# Redesigning a minibinder for a DnaA domain

A tyrosine stood at the start of a helix in our target site, flanked by a serine and a proline, and offered a binder an aromatic ring, a hydroxyl and a backbone amide. The target was a protein from the Parcubacteria group containing the C-terminal domain of the chromosomal replication initiator DnaA.

Target sequence: MKRSLTPREVITTVASYFDISIEDVLGKSREKKLAFPRQIIMFLLREELKLSYPNIGDELGGRDHTTAMHAHTKIATNIDNDLKLKQDLEMIKQRLYANSV

We began with a helical minibinder of 83 residues.

Starting design: MTEDERKDRRFAKVMRPLAIVKLKELRRKFGYSERVEEFLRILEAPGEVSDEDLGEIAMLLSDKMDQDEFDDLGKEVRERLAQ

Predicted structure:
């Protein structure tokens, strides 16, 4: 049976990819090591799951809707000009879809 | 219309007037900017504003405002959405 991705699966996969805890991802810390993974999560929730910005903010620890929109736009505008970002996104997507049954 | 599409439209309706205010404040503070004038034309024109344009406006605001000012904008949007 084919199943859709969930927000939890995206969060878990990205956190694992960057070797950070889900608790830290969902927390309020502004450390740089957490900011980029969060932006990636918000981008993927928008692109892959088509969530609204309000719902994305809710999934990321109750963050503001504007934060989710900013994060999505930042990743979207940089993906074609940043090889490392493109590679990270490709590897993460491969992990997300590897569990298809 | 889906629930997520409805929430995005509410968010855009709330964000739009606040973005206009903030862009006009930037104009008063820093003077003429072709990008600010273009975004004001987009926001003040009739019809819906695209997610892409709102996202680019948010990036401009984030670049020109300090972090606390941008966070306060996000709080105000959230508060208006809760009403």
């Amino acid at each position: 049976m084919k199943r859709s991705l969930t927000p939890r699966e995206v969060i878990t996969t990205v956190a694992s990819y960057f070797d950070i805890s889900i608790e830290d991802v969902l927390g309020k810390s502004r450390e740089k090591k957490l900011a980029f993974p969060r932006q990636i999560i918000m981008f993927l929730l928008r692109e892959e799951l088509k969530l609204s910005y309000p719902n994305i903010g809710d999934e990321l620890g109750g963050r503001d809707h504007t934060t989710a929109m900013h994060a999505h736009t930042k990743i979207a505008t940089n993906i074609d000009n940043d090889l490392k970002l493109k590679q990270d996104l490709e590897m993460i997507k491969q992990r997300l879809y590897a569990n298809s049954v | 219309m889906t629930e997520d599409e409805r929430k995005d439209r509410r968010f855009a309706k709330v964000m739009r007037p606040l973005a206009i205010v903030k862009l006009k404040e930037l104009r008063r503070k820093f003077g003429y900017s072709e990008r600010v004038e273009e975004f004001l034309r987009i926001l003040e024109a009739p019809g819906e504003v695209s997610d892409e344009d709102l996202g680019e406006i948010a990036m401009l605001l984030s670049d020109k405002m300090d972090q606390d000012e941008f966070d306060d904008l996000g709080k105000e949007v959230r508060e208006r959405l809760a009403q």

All the structures and effects described here came from computation, and none from experiment.

That tyrosine was the target's Y53. The binder's first helix lay against it and its neighbours, the third ran past the target's M69, H70 and T73, and the fourth reached R30, D64 and H65. Each mutant was built from the best design so far, the incumbent, and compared with it.

## 1. R78K

In the binder's fourth helix, R78 formed a salt bridge with the target's D64. Changing it to lysine was predicted to be neutral, and the starting design stayed. K78 lay against the target's H65 without making the bridge, which suggested that this ion pair was dispensable.

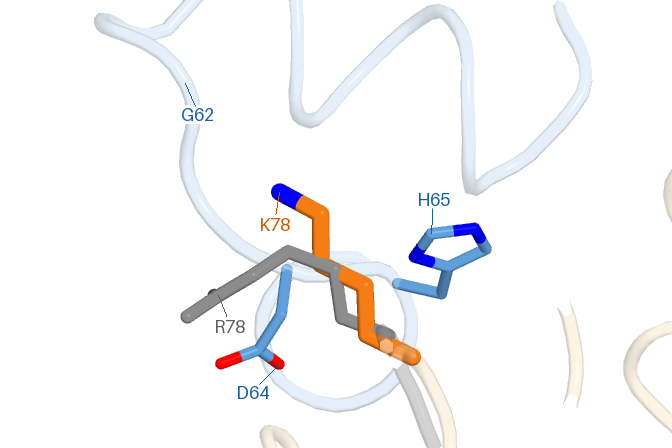
R78K beside target G62, D64 and H65, with the old side chain gray, the new one orange and target residues blue. These views use one predicted model apiece and draw its polar contacts as dashes; the text counts only contacts that most of the models share.

## 2. A58I

A58, in the binder's third helix, only grazed the target's M69 and H70. Isoleucine was predicted to improve binding, and the mutant became the incumbent. I58 packed against both residues, probably filling space that a methyl group had left empty. The binder's M59 also met target H70, and its Q67 reached target R30.

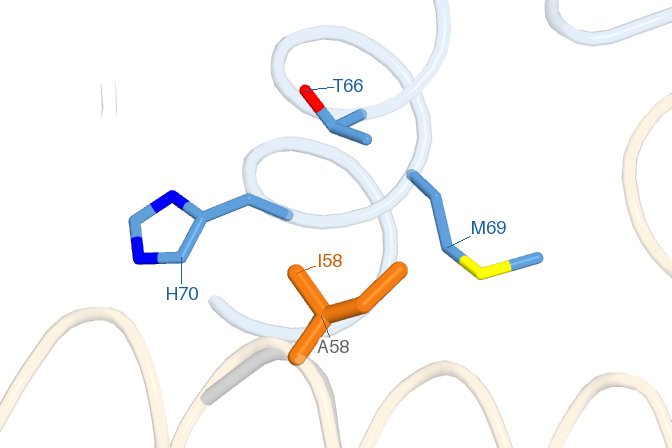
A58I with target T66, M69 and H70.

## 3. D51E

Earlier in that helix, the binder's D51 paired with the target's R46. Lengthening it to glutamate left predicted affinity about level, so we kept aspartate. E51 preserved the salt bridge and added packing and a hydrogen bond with target Y53. The extra contacts brought no evident benefit.

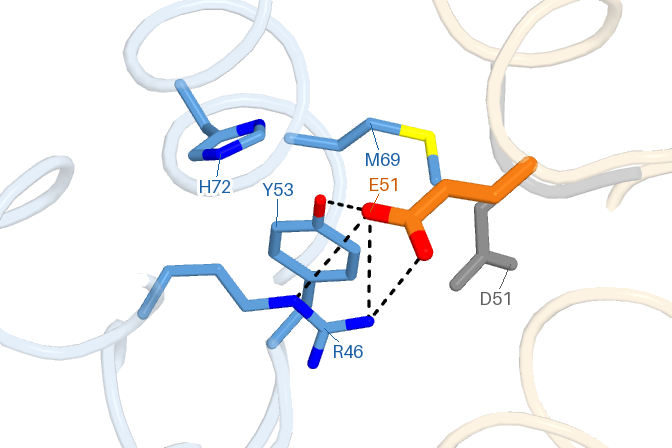
D51E with target R46, Y53, M69 and H72.

## 4. D8N and K75E

The binder's D8, in the first helix, bridged to target R46, rested on S52 and hydrogen-bonded to the backbone of Y53. Its K75, in the fourth helix, merely brushed target D64. With D8N and K75E together, predicted affinity fell sharply and the mutant was dropped.

No reliable bound arrangement emerged. Asparagine removed the charge facing R46, while glutamate put an acid near D64, and either could have been responsible.

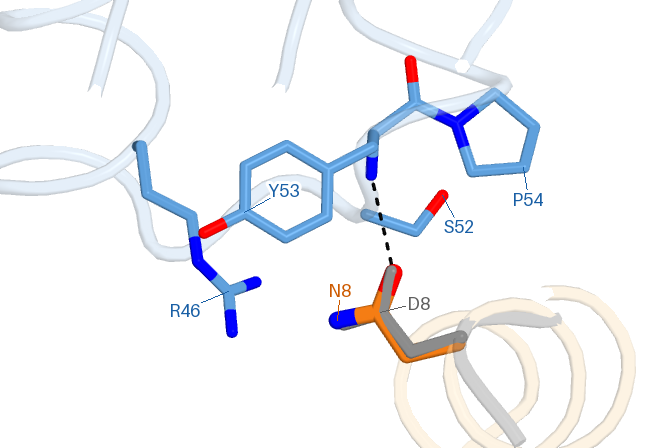
D8N with target R46, S52, Y53 and P54.

## 5. Y32P

The binder's Y32 sat in a loop and had no lasting contact with the target. Proline there was predicted to be neutral and was not adopted. It made no stable contact either, and the loop apparently tolerated its more restricted backbone.

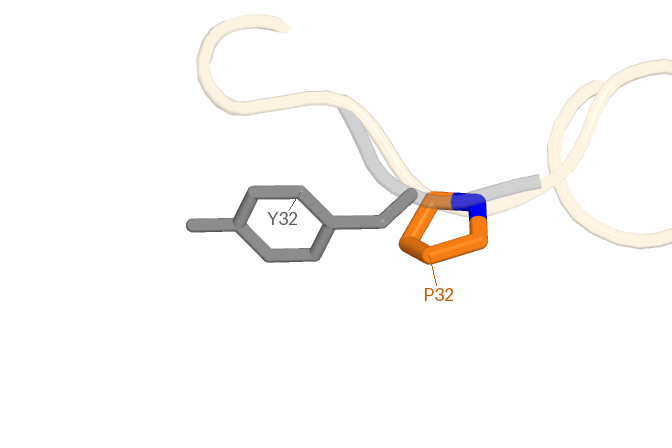
Y32P, with no target residue near enough to draw.

## 6. R78I

In the incumbent, the binder's R78 hydrogen-bonded to the backbone of target G62 as well as pairing with D64. The isoleucine mutant was expected to be a weaker binder, and we set it aside. I78 still touched D64, but a branched hydrocarbon could offer neither a charge nor a hydrogen bond to this polar loop, which likely explained the loss.

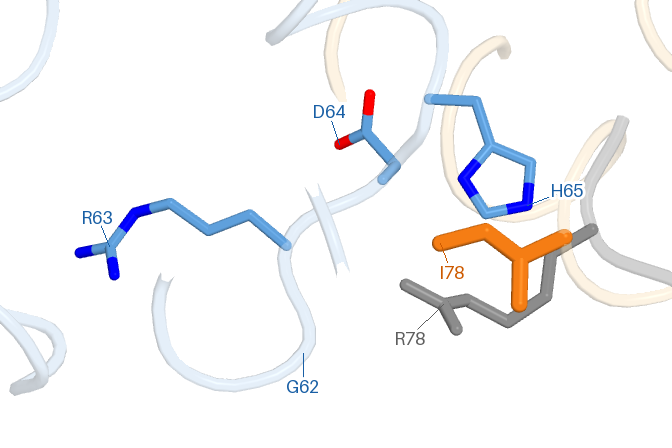
R78I with target G62, R63, D64 and H65.

## 7. I58F

Next the binder's I58, nestled against target M69 and H70, became phenylalanine. This was predicted to impair binding severely, so isoleucine remained. The complex could not be modelled with confidence. A space that suited isoleucine better than alanine was probably too tight, or the wrong shape, for a rigid ring.

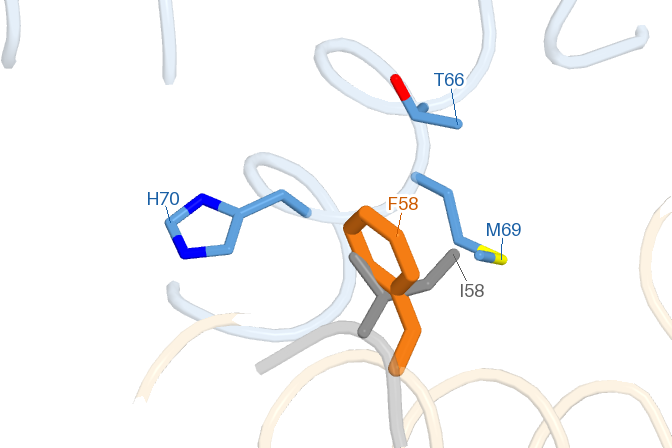
I58F with target T66, M69 and H70.

## 8. R78F

Phenylalanine then replaced the binder's R78, the partner of target G62 and D64. The mutation was predicted to be strongly deleterious and was discarded. Without a dependable pose there were no contacts to inspect, but the ring presumably shared isoleucine's lack of polarity and added awkward bulk.

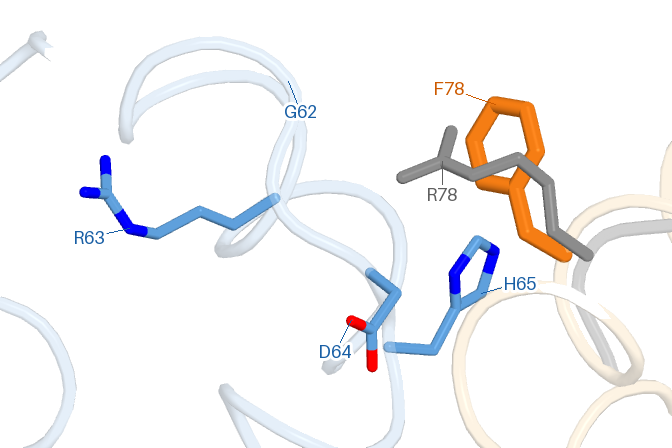
R78F with target G62, R63, D64 and H65.

## 9. D51Y

We returned to the binder's D51, still paired with target R46, and made it tyrosine. Predicted affinity rose substantially, giving a new incumbent. Y51 gave up the salt bridge and leaned on target M69.

Aromatic rings pair well with methionine, and that may have helped. The binder's D8 was also available to R46, so a second acid, whether aspartate or glutamate, may have been worth little.

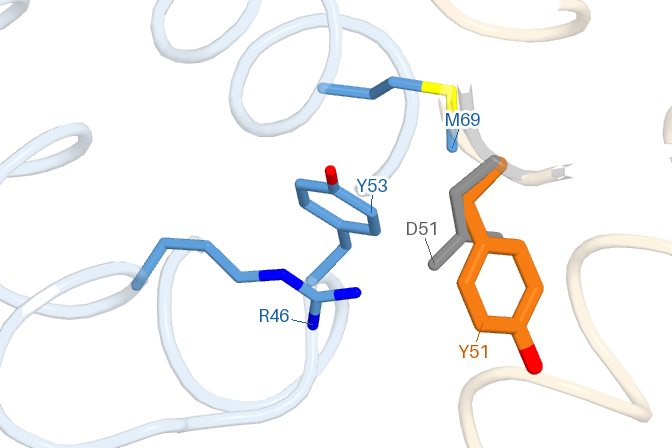
D51Y with target R46, Y53 and M69.

## 10. F11L

F11, in the binder's first helix, packed among the target's Y53, H65, T66 and M69. With leucine in its place, the design was expected to be a much weaker binder, and the incumbent stood.

L11 held Y53 and H65 and reached P54, but lost T66 and M69. The binder's M15 picked up M69, and its R78 met H65. In these surroundings, the smaller side chain may have left the patch underfilled.

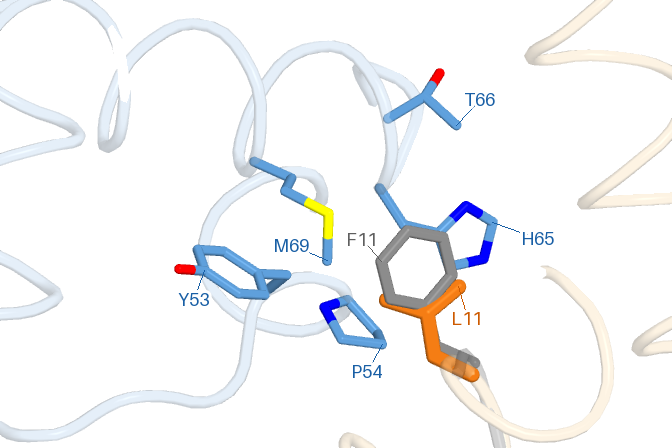
F11L with target Y53, P54, H65, T66 and M69.

## 11. L81F

Near the end of the binder's fourth helix, L81 rested on target H65. Phenylalanine was predicted to be beneficial and was carried forward. F81 spanned both H65 and P54, whose rings plausibly suited an aromatic face.

The binder's F11 now reached target P54 too, while K7 packed against target N55 and F70 against target T66. The salt bridge from binder R78 to target D64 disappeared, another sign that it was optional.

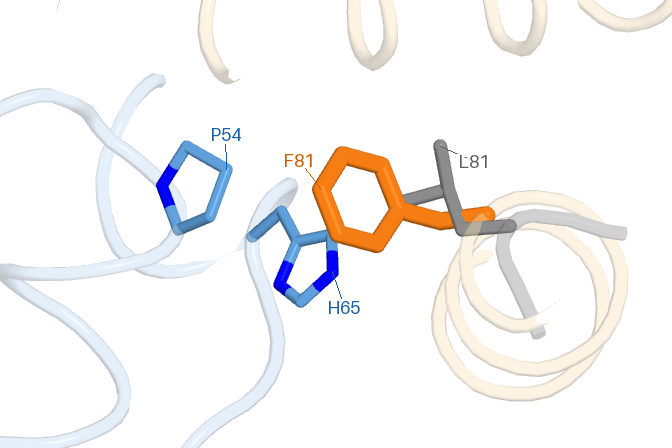
L81F with target P54 and H65.

## 12. G74H and R78L

The binder's G74, in the fourth helix, scarcely touched target D64 and T66. One turn along, R78 lay against D64 and bonded to the backbone of G62. Combining G74H and R78L was predicted to impair binding heavily, and neither was kept.

The mutant had no trustworthy placement on the target. Histidine may have crowded a close approach, and leucine repeated the loss of polarity at 78, but we could not separate their effects.

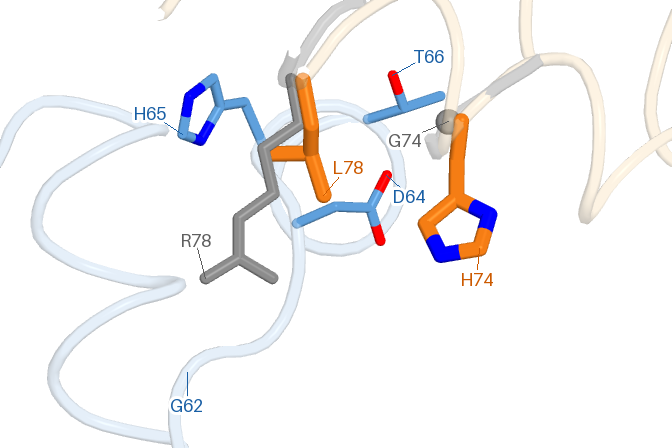
G74H and R78L with target G62, D64, H65 and T66.

## 13. R78K

Lysine was tried again at binder position 78, where arginine now touched target D64 and bonded to G62. Predicted affinity hardly moved, and arginine stayed. K78 kept both interactions and added packing on target H65. A long, flexible side chain with a positive tip seemed sufficient here.

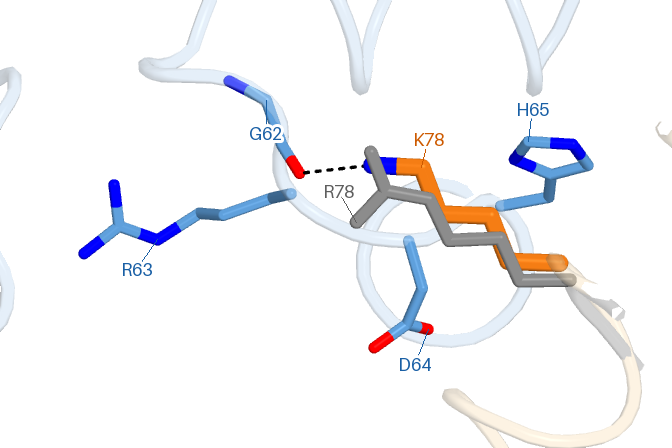
R78K with target G62, R63, D64 and H65.

## 14. G55Y and F81Y

G55, in the binder's third helix, made only glancing contact with target M69 and T73, while F81 covered target P54 and H65. Turning both into tyrosine was predicted to be highly deleterious, so the incumbent remained.

Y55 packed against target Y53, M69 and T73 and hydrogen-bonded to Y53, and Y81 kept phenylalanine's partners. The binder's Y51, however, lost M69. Crowding at 55 or a poorly accommodated hydroxyl at 81 might have been the cause, but the contacts did not settle it.

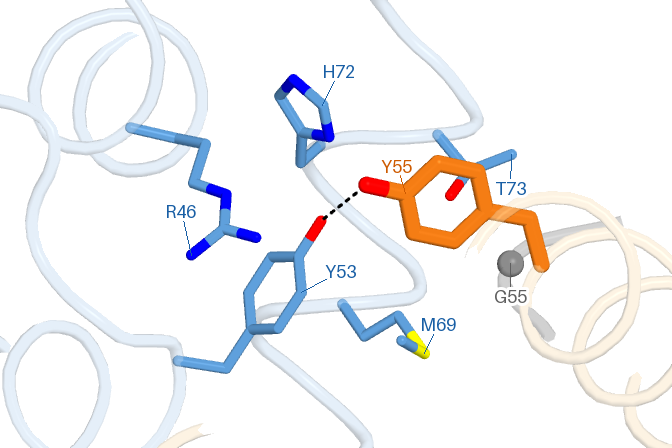
G55Y with target R46, Y53, M69, H72 and T73.

## 15. K7V and M59A

In the binder's first helix, K7 lay along target P54 and N55 and hydrogen-bonded to N55. In the third, M59 covered target H70, T73 and K74. K7V with M59A brought a steep fall in predicted affinity, and we rejected the pair.

V7 touched S52 and P54 but lost N55, and A59 only skimmed H70 and T73. The binder's Y51 also left target M69. Both shortened side chains gave up contacts, so either or both could have mattered.

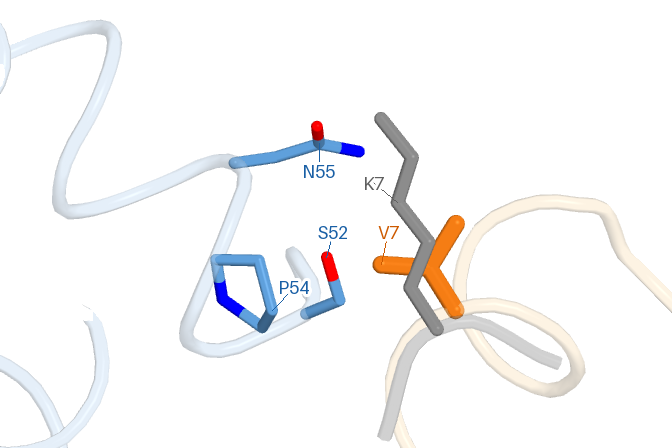
K7V with target S52, P54 and N55.

## 16. F11L and R78K

The binder's F11 now touched target Y53, P54, H65, T66 and M69, and R78 still met G62 and D64. Together, F11L and R78K were predicted to improve binding, and this mutant took over as incumbent.

L11 kept Y53, P54 and H65, while K78 kept arginine's partners and added H65. The binder's M15 took up target M69, V77 met target T66, and Q67 hydrogen-bonded to target R30. Meanwhile binder Y51 lost M69 and F70 lost T66.

Earlier, F11L alone had been predicted to be very harmful, and R78K neutral. Perhaps F81, acquired after that F11L mutant, supplied the bulk near P54 and H65 that leucine lacked. Because F11L was never tried alone alongside F81, neither mutation could take sole credit.

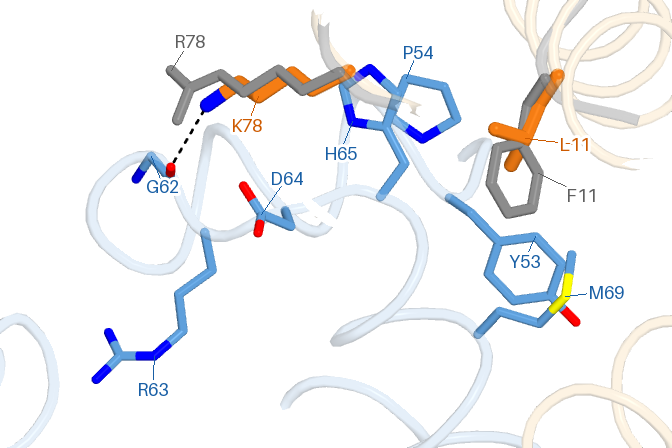
F11L and R78K with target Y53, P54, G62, D64, H65 and M69.

## 17. F81L

The binder's F81, lying across target P54 and H65, was changed back to leucine. Predicted affinity dropped markedly, and phenylalanine stayed. L81 reached only H65, and the binder also lost the contacts of L11 with target P54, I58 with target T66 and Q67 with target R30. This supported the idea that L11 relied on an aromatic neighbour.

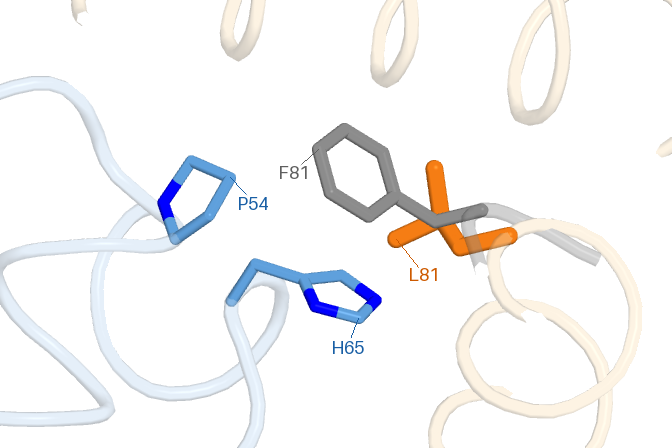
F81L with target P54 and H65.

## What this target wanted

The best design overall was mutant 16, carrying F11L, D51Y, A58I, R78K and L81F. It had a confidently modelled interface and was expected to be a much stronger binder than the starting design.

Final design: MTEDERKDRRLAKVMRPLAIVKLKELRRKFGYSERVEEFLRILEAPGEVSYEDLGEIIMLLSDKMDQDEFDDLGKEVKERFAQ

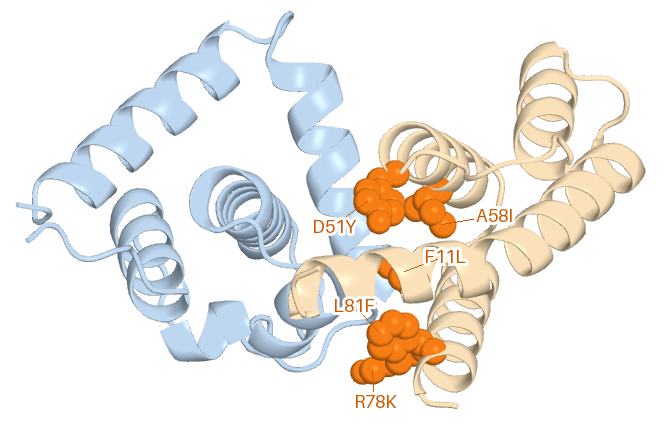
The final complex, with the target pale blue, the binder pale orange and side chains that differ from the start shown as orange spheres.

The predictions favored a nonpolar centre with well-fitted side chains. At binder position 58, isoleucine suited the surface around target H70 better than alanine or phenylalanine. Phenylalanine at 81 covered target P54 and H65, and leucine at 11 was favored only in the company of F81 and K78. Tyrosine was preferred to an acid at 51, although the final model had lost its contact with target M69, leaving its benefit partly unexplained.

Around that centre, the binder's D4, K7 and D8 held the target's R46 and the stretch from L51 to N55. Binder M15 and L54 covered target M69, M59 and S62 met target H70, and Q67 and D71 engaged target R30. These were retained, but none was mutated alone. Position 78 called for lysine or arginine beside the target's G62 to D64 loop.

The predictions argued against nonpolar residues at 78, a ring at 58, and leucine at both 11 and 81. Less certainly, since these changes came in pairs, they also discouraged enlarging the binder's G55 or G74, neutralizing D8, and shortening K7 or M59.